Minibinder design on a helical face of a Bacilli DNA recombination protein

The patch of target this binder covers is mostly helical, with a little loop at its edge. It is a mixed surface. At one end a proline and a valine offer small greasy footholds, arginines and a histidine bring positive charge through the middle, and a cluster of glutamates makes the far end acidic. A binder here has to satisfy both grease and charge, sometimes within a single turn of helix.

The target is a DNA integration/recombination/inversion protein from Bacilli, and the sequence shown may be only one domain of it. The binder is an 84-residue minibinder built from helices.

Target sequence: MRRKKGVYKGRPLLYSPNAKDPQKRVIYHRVVEMLEEGKAISKIAKEVNITRQTVYRIKHDKGLS

Starting binder sequence: MSPLEEKARHIQQALELMDRQYRLFWRLKRAGASERAIARARRKFREYLEIFSDFDISKFSEEDRRRYMRDLEEYRRRLRELEQ

The two are predicted to dock like this:
């Protein structure tokens, strides 16, 4: 689905494939990898030491597109 | 865990991401999988190598910086292999 175009993109996602900090890019990709493996959100959050809300935000950002 | 130790941990995670895609690439090749699946594994390996190469290691010891540079050279060699 084509994304609507806009000039204001809101607050940047801390964990994204384009984060300035490579540590956050690694965390993003590891989370995506575990989501693709079907691991539970709570287990993913514990493994990478981030909140469940952050894992859900990553899932939403990746899974809706 | 200290900030340097945390960074080292994430560098290791980048290596693990690359290792998994490298093994996946060869498993798919040997199995005769689709070219799309093989290309995806190669593309992910390349992307993860770019992340690995982008870490700021200036605060690491000289010995640790040398290890990092050796790993960078090796994984760049592996990427060239996958691109053949």

Every structure and every outcome below is computed, a model's estimate of how well the two chains fit together, and nothing has been measured. Whether any of these designs really binds is unknown.

On the target, the residues to watch are P17, P22, Q23, R25, V26, I27, H29, R30, E33, E36 and E37. The starting binder has no reliable modelled placement on them, so its contacts can't be read at first. Each candidate below changes the running best, and a replacement is carried forward only if it is predicted to improve on it.

1. The first replacement is Q21N, in the binder's helix 1. It shortens a polar side chain and keeps its amide. What Q21 touches is unclear, since the pose is not settled. After Q21N, does the binder bind the target more or less avidly? Apparently neither; predicted binding looks about the same, and the running best keeps Q21. N21 has no trustworthy pose either, so the contacts can't say more. Chemically the swap is mild, which may be why little changes.

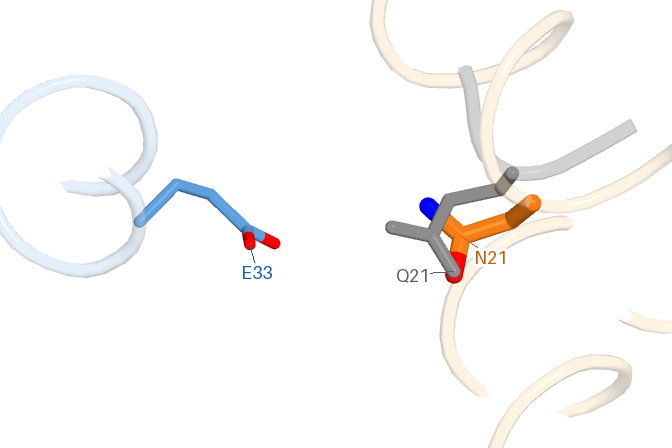
Close-up of Q21N, with the old side chain in gray, the new one in orange and the target's E33 in blue. The close-ups each come from a single predicted structure, whose polar contacts are dashed; the description keeps to bonds found in a majority of the models.

2. D54N, in helix 2, trades a negatively charged side chain for a neutral one of nearly the same size. The contacts of D54 can't yet be read. Will the target be bound less tightly after D54N? Yes, less tightly, according to the prediction, so D54 stays. N54 gains no dependable placement. The main thing lost is the negative charge, and on a surface with several arginines that may well be the cost.

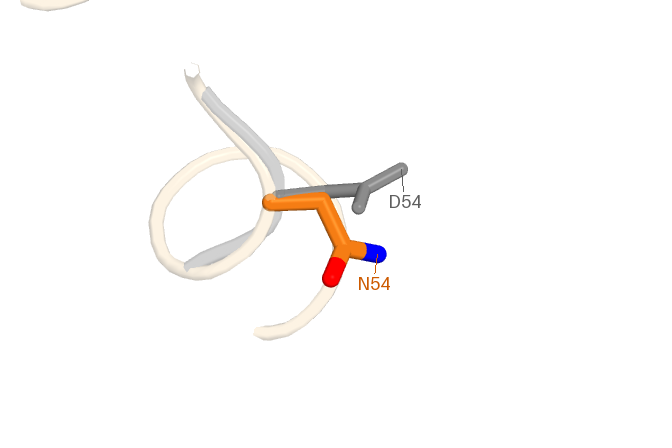
Close-up of D54N, with the old binder laid onto the new pose and no target residue close enough to be drawn.

3. F55Y adds a hydroxyl to an aromatic ring in the loop after helix 2. Here too the old residue's contacts are unresolved. Does the F55Y variant bind the target more tightly than the running best does? No, less tightly, the model expects, and F55 is kept. Y55 has no reliable pose to inspect. The ring is still there, so the added polar group is the likelier problem, though no contact confirms it.

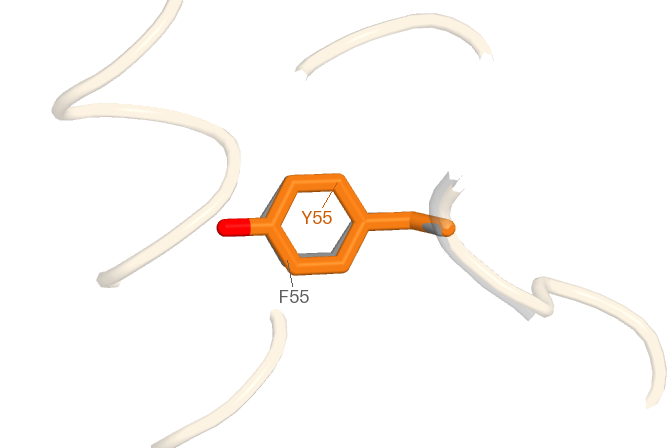
Close-up of F55Y, with the old binder laid onto the new pose and no target residue close enough to be drawn.

4. Q21A returns to helix 1 and cuts the polar side chain back to a single methyl group. Nothing reliable is known of what Q21 touched. Tag the Q21A variant with one of: better, worse, tie. Better, and by a large margin in the prediction, so A21 is carried forward. The complex now has a confident modelled pose, yet A21 itself makes no lasting contact with the target. The gain therefore looks indirect. Alanine is small and suits a helix, which may help the binder hold its shape.

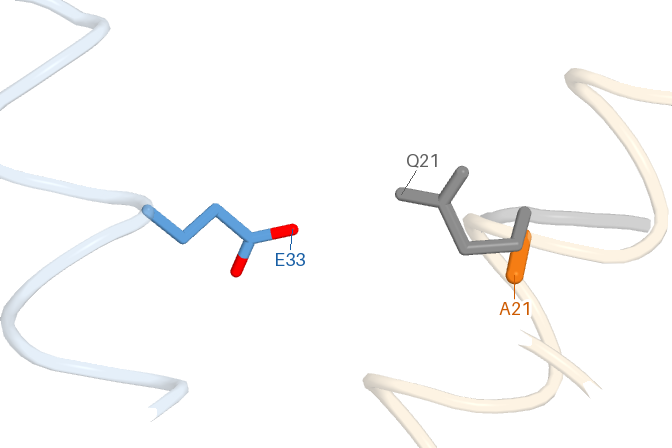
Close-up of Q21A, with the target's E33 drawn.

5. I51D puts a charged side chain where helix 2 has a greasy one. In the running best, I51 rests against P22 and R25 of the target. Is the I51D variant predicted to be the better binder here? No, predicted far worse, and I51 stays. The confident pose is gone, so D51 has no contacts to report. An acid might have been expected to like R25, but the loss of a greasy side chain beside P22 probably outweighs that.

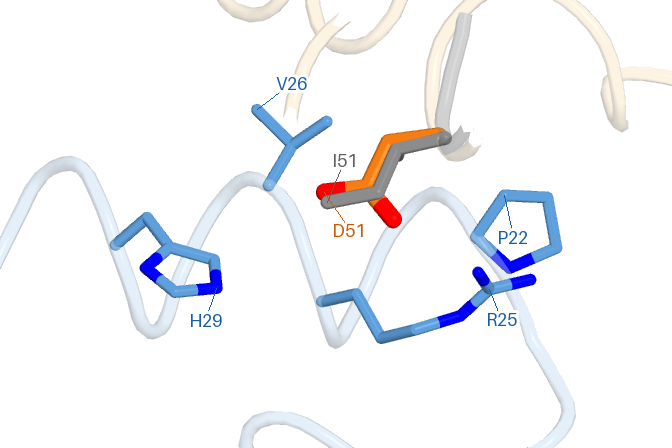
Close-up of I51D, with the variant laid onto the earlier design's pose and the target's P22, R25, V26 and H29 drawn.

6. D54E lengthens the acid at position 54 by one carbon and keeps its charge. D54 can now be seen forming a salt bridge with the target's R25. After D54E, does the binder bind the target more or less avidly? Less avidly, it seems from the prediction, so D54 remains. Oddly, E54 keeps the salt bridge and also leans on P22. The listed contacts don't explain the drop; perhaps the longer side chain simply fits less comfortably.

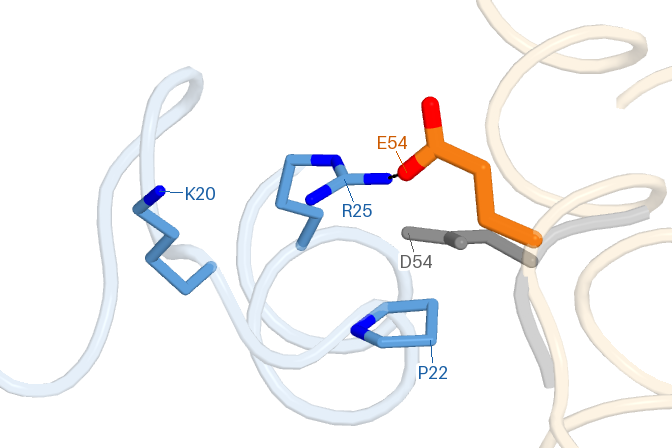
Close-up of D54E, with the target's K20, P22 and R25 drawn.

7. A14M swaps a tiny side chain in helix 1 for a long, flexible, greasy one. A14 only just reaches the target's V26. Will the target be bound less tightly after A14M? Yes, and much less tightly by the model's estimate; A14 is kept. The binder loses its dependable placement, so there is no new contact to weigh. Methionine is greasy enough for a valine neighbor, which leaves the cause open.

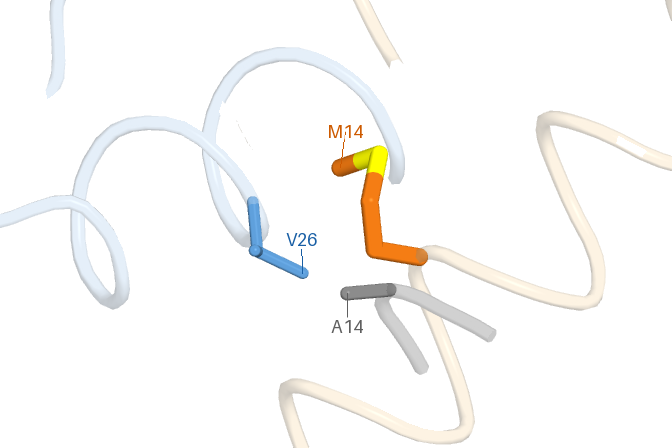
Close-up of A14M, with the target's V26 drawn.

8. A14P tries proline at the same helix 1 position, where A14 makes its slight contact with V26. Does the A14P variant bind the target more tightly than the running best does? No, far less tightly, in the prediction, and A14 stays again. No trustworthy pose survives. Proline is a poor fit inside a helix, so the likely trouble is damage to helix 1 itself, more than any loss at V26.

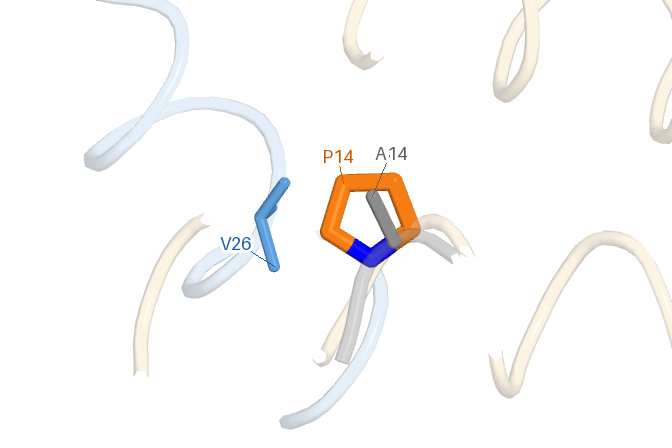
Close-up of A14P, with the variant laid onto the earlier design's pose and the target's V26 drawn.

9. D54W replaces the small acid in helix 2 with a large, neutral aromatic. The residue it removes is the salt-bridge partner of the target's R25. Tag the D54W variant with one of: better, worse, tie. Worse, and far worse as predicted, so D54 holds its place. W54 has no confident position on the target. The swap gives up the negative charge and adds a lot of bulk, and either could be responsible.

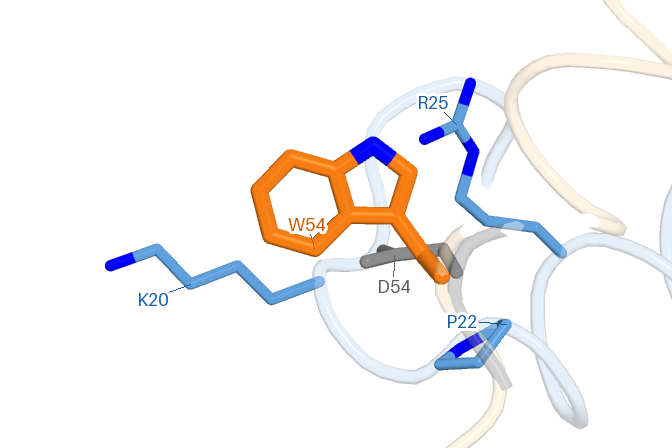
Close-up of D54W, with the target's K20, P22 and R25 drawn.

10. L17Y changes a greasy helix 1 residue into a larger aromatic with a hydroxyl. L17 sits against H29 of the target. Is the L17Y variant predicted to be the better binder here? No, predicted far worse; L17 is retained. The model no longer places the binder reliably, so Y17 shows no replacement contact. An aromatic could in principle suit a histidine, so the extra size or the polar group may be what this spot resists.

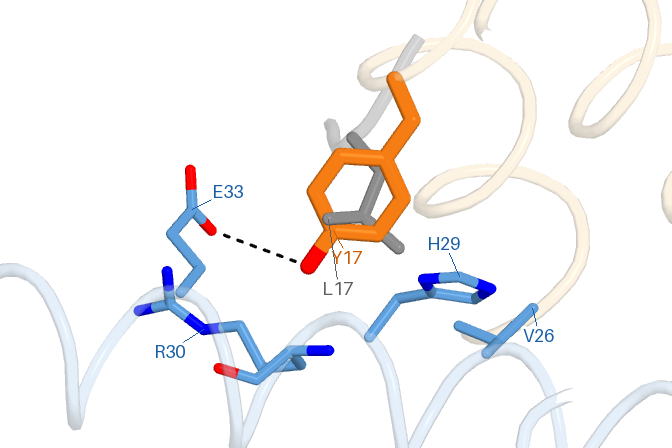
Close-up of L17Y, with the target's V26, H29, R30 and E33 drawn.

11. F55L keeps the loop residue greasy but removes its ring. With the pose now settled, F55 can be seen lying against three target residues: P22, Q23 and V26. After F55L, does the binder bind the target more or less avidly? Far less avidly, the prediction says, and F55 stays. L55 has no reliable pose. Grease alone seems not to be enough; the broad, flat ring probably covers this patch better than leucine can.

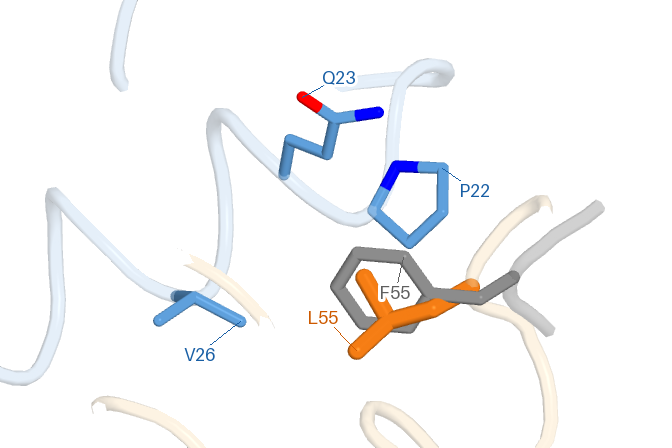
Close-up of F55L, with the target's P22, Q23 and V26 drawn.

12. R20F swaps a positively charged helix 1 residue for an aromatic one. R20 forms a salt bridge with the target's E33 and lies along it, though it also sits near the positive charge of R30. Will the target be bound less tightly after R20F? Yes, less tightly, by prediction, so R20 is kept. F20 still rests against E33. Elsewhere, the binder's Q13 and L17 now touch R30, and its K44 pairs with E33. Those gains don't make up the difference, plausibly because F20 can't answer E33's charge.

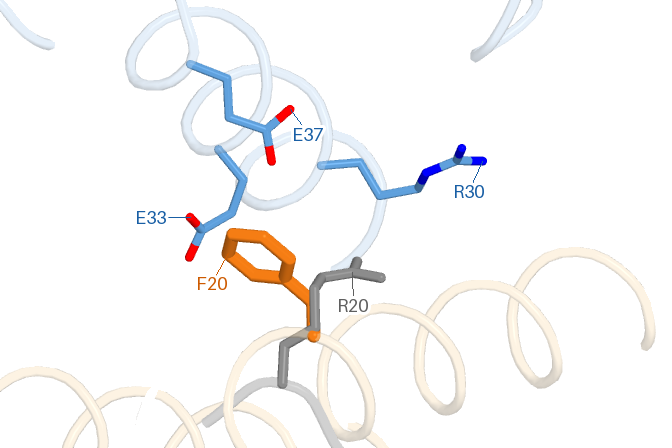
Close-up of R20F, with the target's R30, E33 and E37 drawn.

13. F55G strips the loop position of its side chain altogether. That removes the ring lying against the target's P22, Q23 and V26. Does the F55G variant bind the target more tightly than the running best does? No, far less tightly, the model predicts; F55 remains. The confident pose disappears with the ring. Glycine has no side chain to cover the patch and also makes a loop more flexible, so both effects may count.

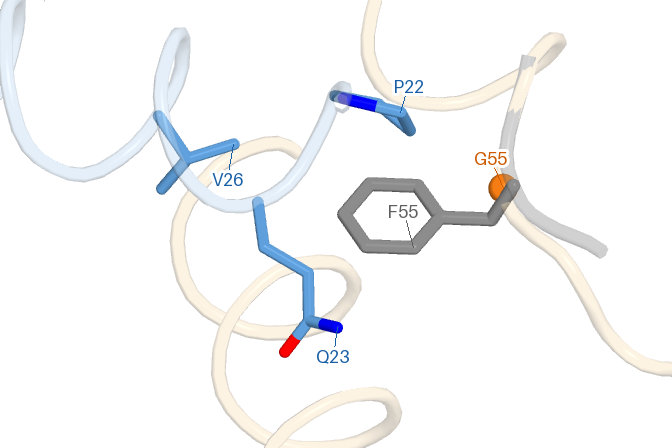
Close-up of F55G, with the variant laid onto the earlier design's pose and the target's P22, Q23 and V26 drawn.

14. I51V trims one carbon from the greasy helix 2 residue that touches the target's P22 and R25. Tag the I51V variant with one of: better, worse, tie. Better, by prediction, so V51 is carried forward. V51 keeps both of those contacts. Around it, the binder's L17 now reaches R30, D54 lies against R25, and E47 rests on H29 after giving up a hydrogen bond to it. The slimmer side chain may let its neighbors settle more closely.

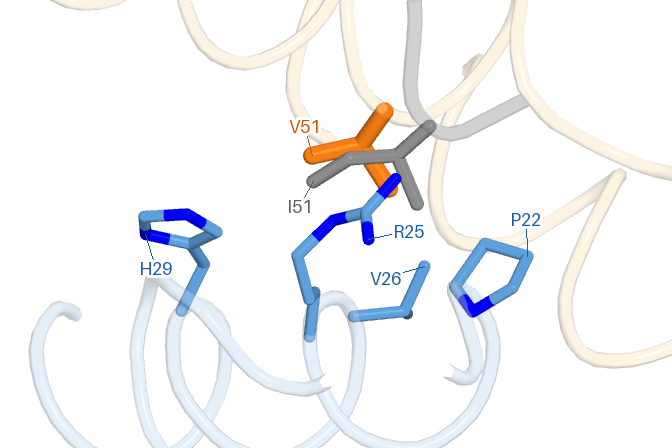
Close-up of I51V, with the target's P22, R25, V26 and H29 drawn.

15. A14L puts a branched, greasy side chain at the helix 1 position where A14 only brushes the target's V26. Is the A14L variant predicted to be the better binder here? Yes, predicted better, and L14 is carried forward. L14 now sits firmly against V26, a natural match of grease with grease. The binder's L17 shifts from R30 to E33, R20 gives up its contact along E33 and pairs with E37, and K44 forms a salt bridge with E33. Why leucine does well where methionine did not is unclear, and the two were tried on different running bests.

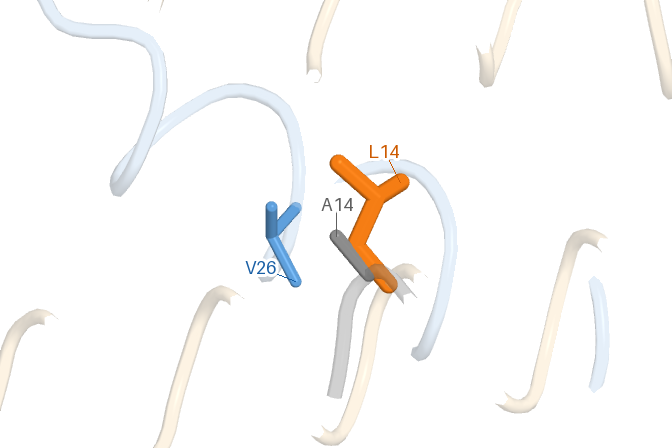
Close-up of A14L, with the target's V26 drawn.

16. E63A removes a charge from helix 3. E63 has no lasting contact with the target. After E63A, does the binder bind the target more or less avidly? Apparently neither; predicted binding looks about the same, and E63 is kept. A63 doesn't reach the target either. That fits a position away from the interface, where a lost charge has little to act on.

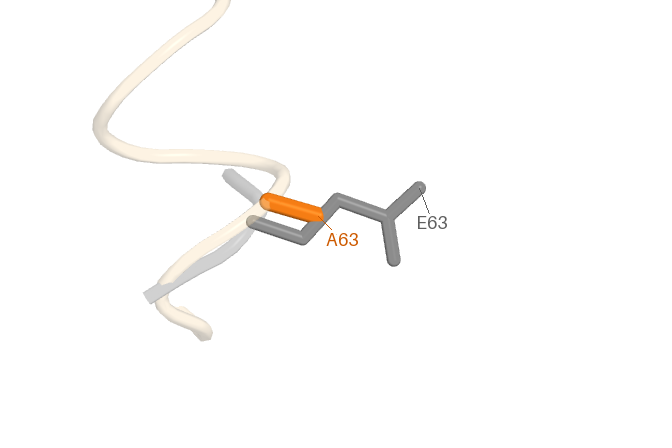
Close-up of E63A, with no target residue close enough to be drawn.

17. E6K reverses the charge near the start of helix 1. E6 makes only a glancing contact with Q23 of the target. Will the target be bound less tightly after E6K? Yes, much less tightly, as modelled, so E6 stays. K6 grazes Q23 just as E6 did, and the binder's L17 picks up R30. The contacts don't account for so large a drop. The switch from negative to positive is the obvious suspect, but only a suspect.

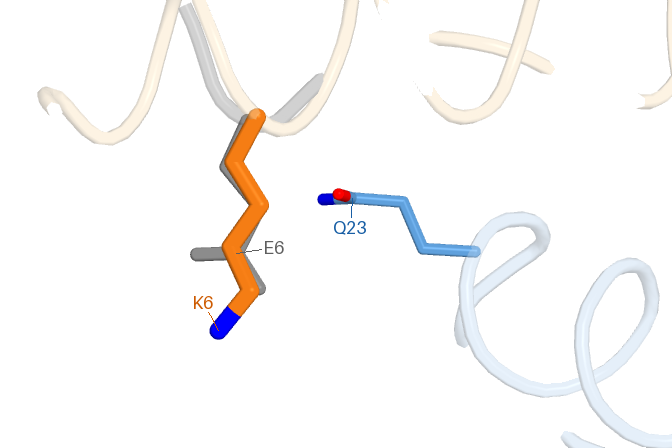
Close-up of E6K, with the target's Q23 drawn.

18. L24R exchanges a greasy helix 1 residue for a long, charged one. L24 has no lasting contact with the target. Does the L24R variant bind the target more tightly than the running best does? No, far less tightly, the prediction says, and L24 is retained. R24 comes just within reach of E33, and L17 touches R30. An arginine near a glutamate sounds helpful, so the harm may lie within the binder, where L24 could be part of its own greasy packing.

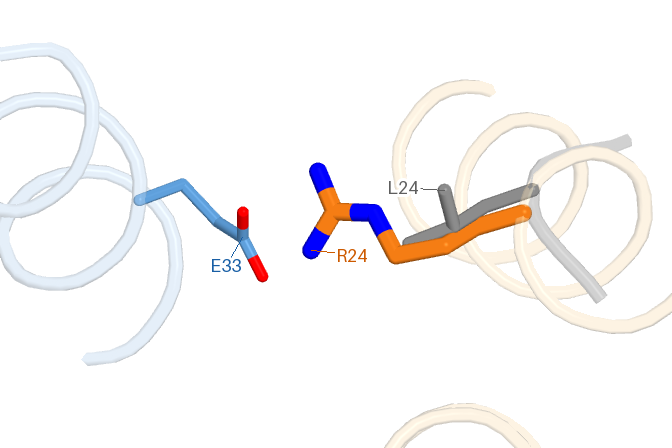
Close-up of L24R, with the target's E33 drawn.

19. A41V adds a little branched bulk to helix 2, at a position with no lasting target contact. Tag the A41V variant with one of: better, worse, tie. Worse, and far worse by prediction, so A41 stays. The reliable pose is lost, and V41 has no contacts to examine. As A41 wasn't touching the target, the extra bulk may be disturbing how the binder's helices sit together.

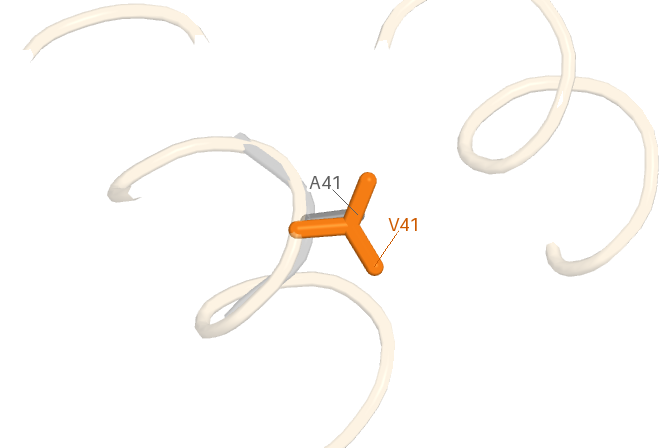
Close-up of A41V, with the variant laid onto the earlier design's pose and no target residue close enough to be drawn.

The overall best is the candidate from the fifteenth trial, which carries Q21A, I51V and A14L. It is predicted to be far better than the starting design, with a confident modelled interface.

Final binder sequence: MSPLEEKARHIQQLLELMDRAYRLFWRLKRAGASERAIARARRKFREYLEVFSDFDISKFSEEDRRRYMRDLEEYRRRLRELEQ

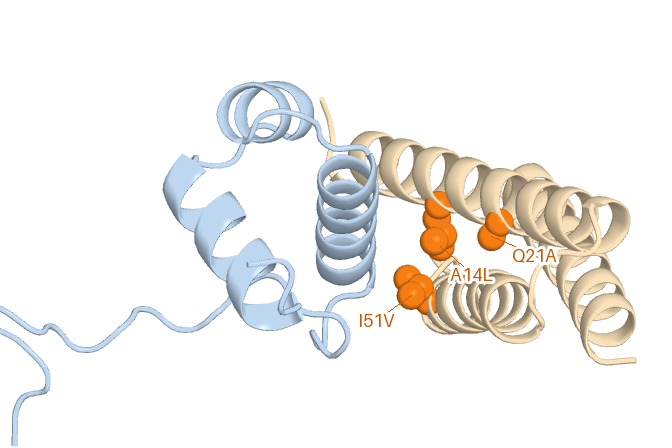
The whole final complex, with the target in pale blue, the binder in pale orange and the side chains that differ from the start shown as orange spheres.

What does this target want from a binder? At the P22, Q23 and V26 end, the predictions favor a phenylalanine at binder position 55; tyrosine, leucine and glycine all fare worse. Position 51 should stay greasy, with valine ahead of isoleucine and aspartate far behind. Position 14 favors leucine against V26, but not methionine or proline, so greasiness alone is no guarantee. Leucine at 17, touching H29 and E33, is favored over tyrosine.

Charge matters just as much. Aspartate at 54 pairs with R25, and asparagine, glutamate and tryptophan are all predicted to be worse, so both the charge and the short length appear to count. Toward the acidic end, positive side chains suit the glutamates: R20 meets E37, R40 meets E36, and K44 meets both E33 and E36. Only R20 was tested, and phenylalanine there is predicted to be worse. H10 and Q13 add hydrogen bonds to Q23 and R30, and Y48 adds one to E33, but these three are also untested. R9 sits near the like charge of R30, which makes it a reasonable place to look next.

Finally, the predictions favor care with residues that hardly touch the target. Alanine at 21 helps greatly without a lasting contact, while changes at 6, 24 and 41 are costly. Extra bulk or a new charge at such quiet positions is best avoided unless there is good reason for it, though E63 seems to tolerate alanine.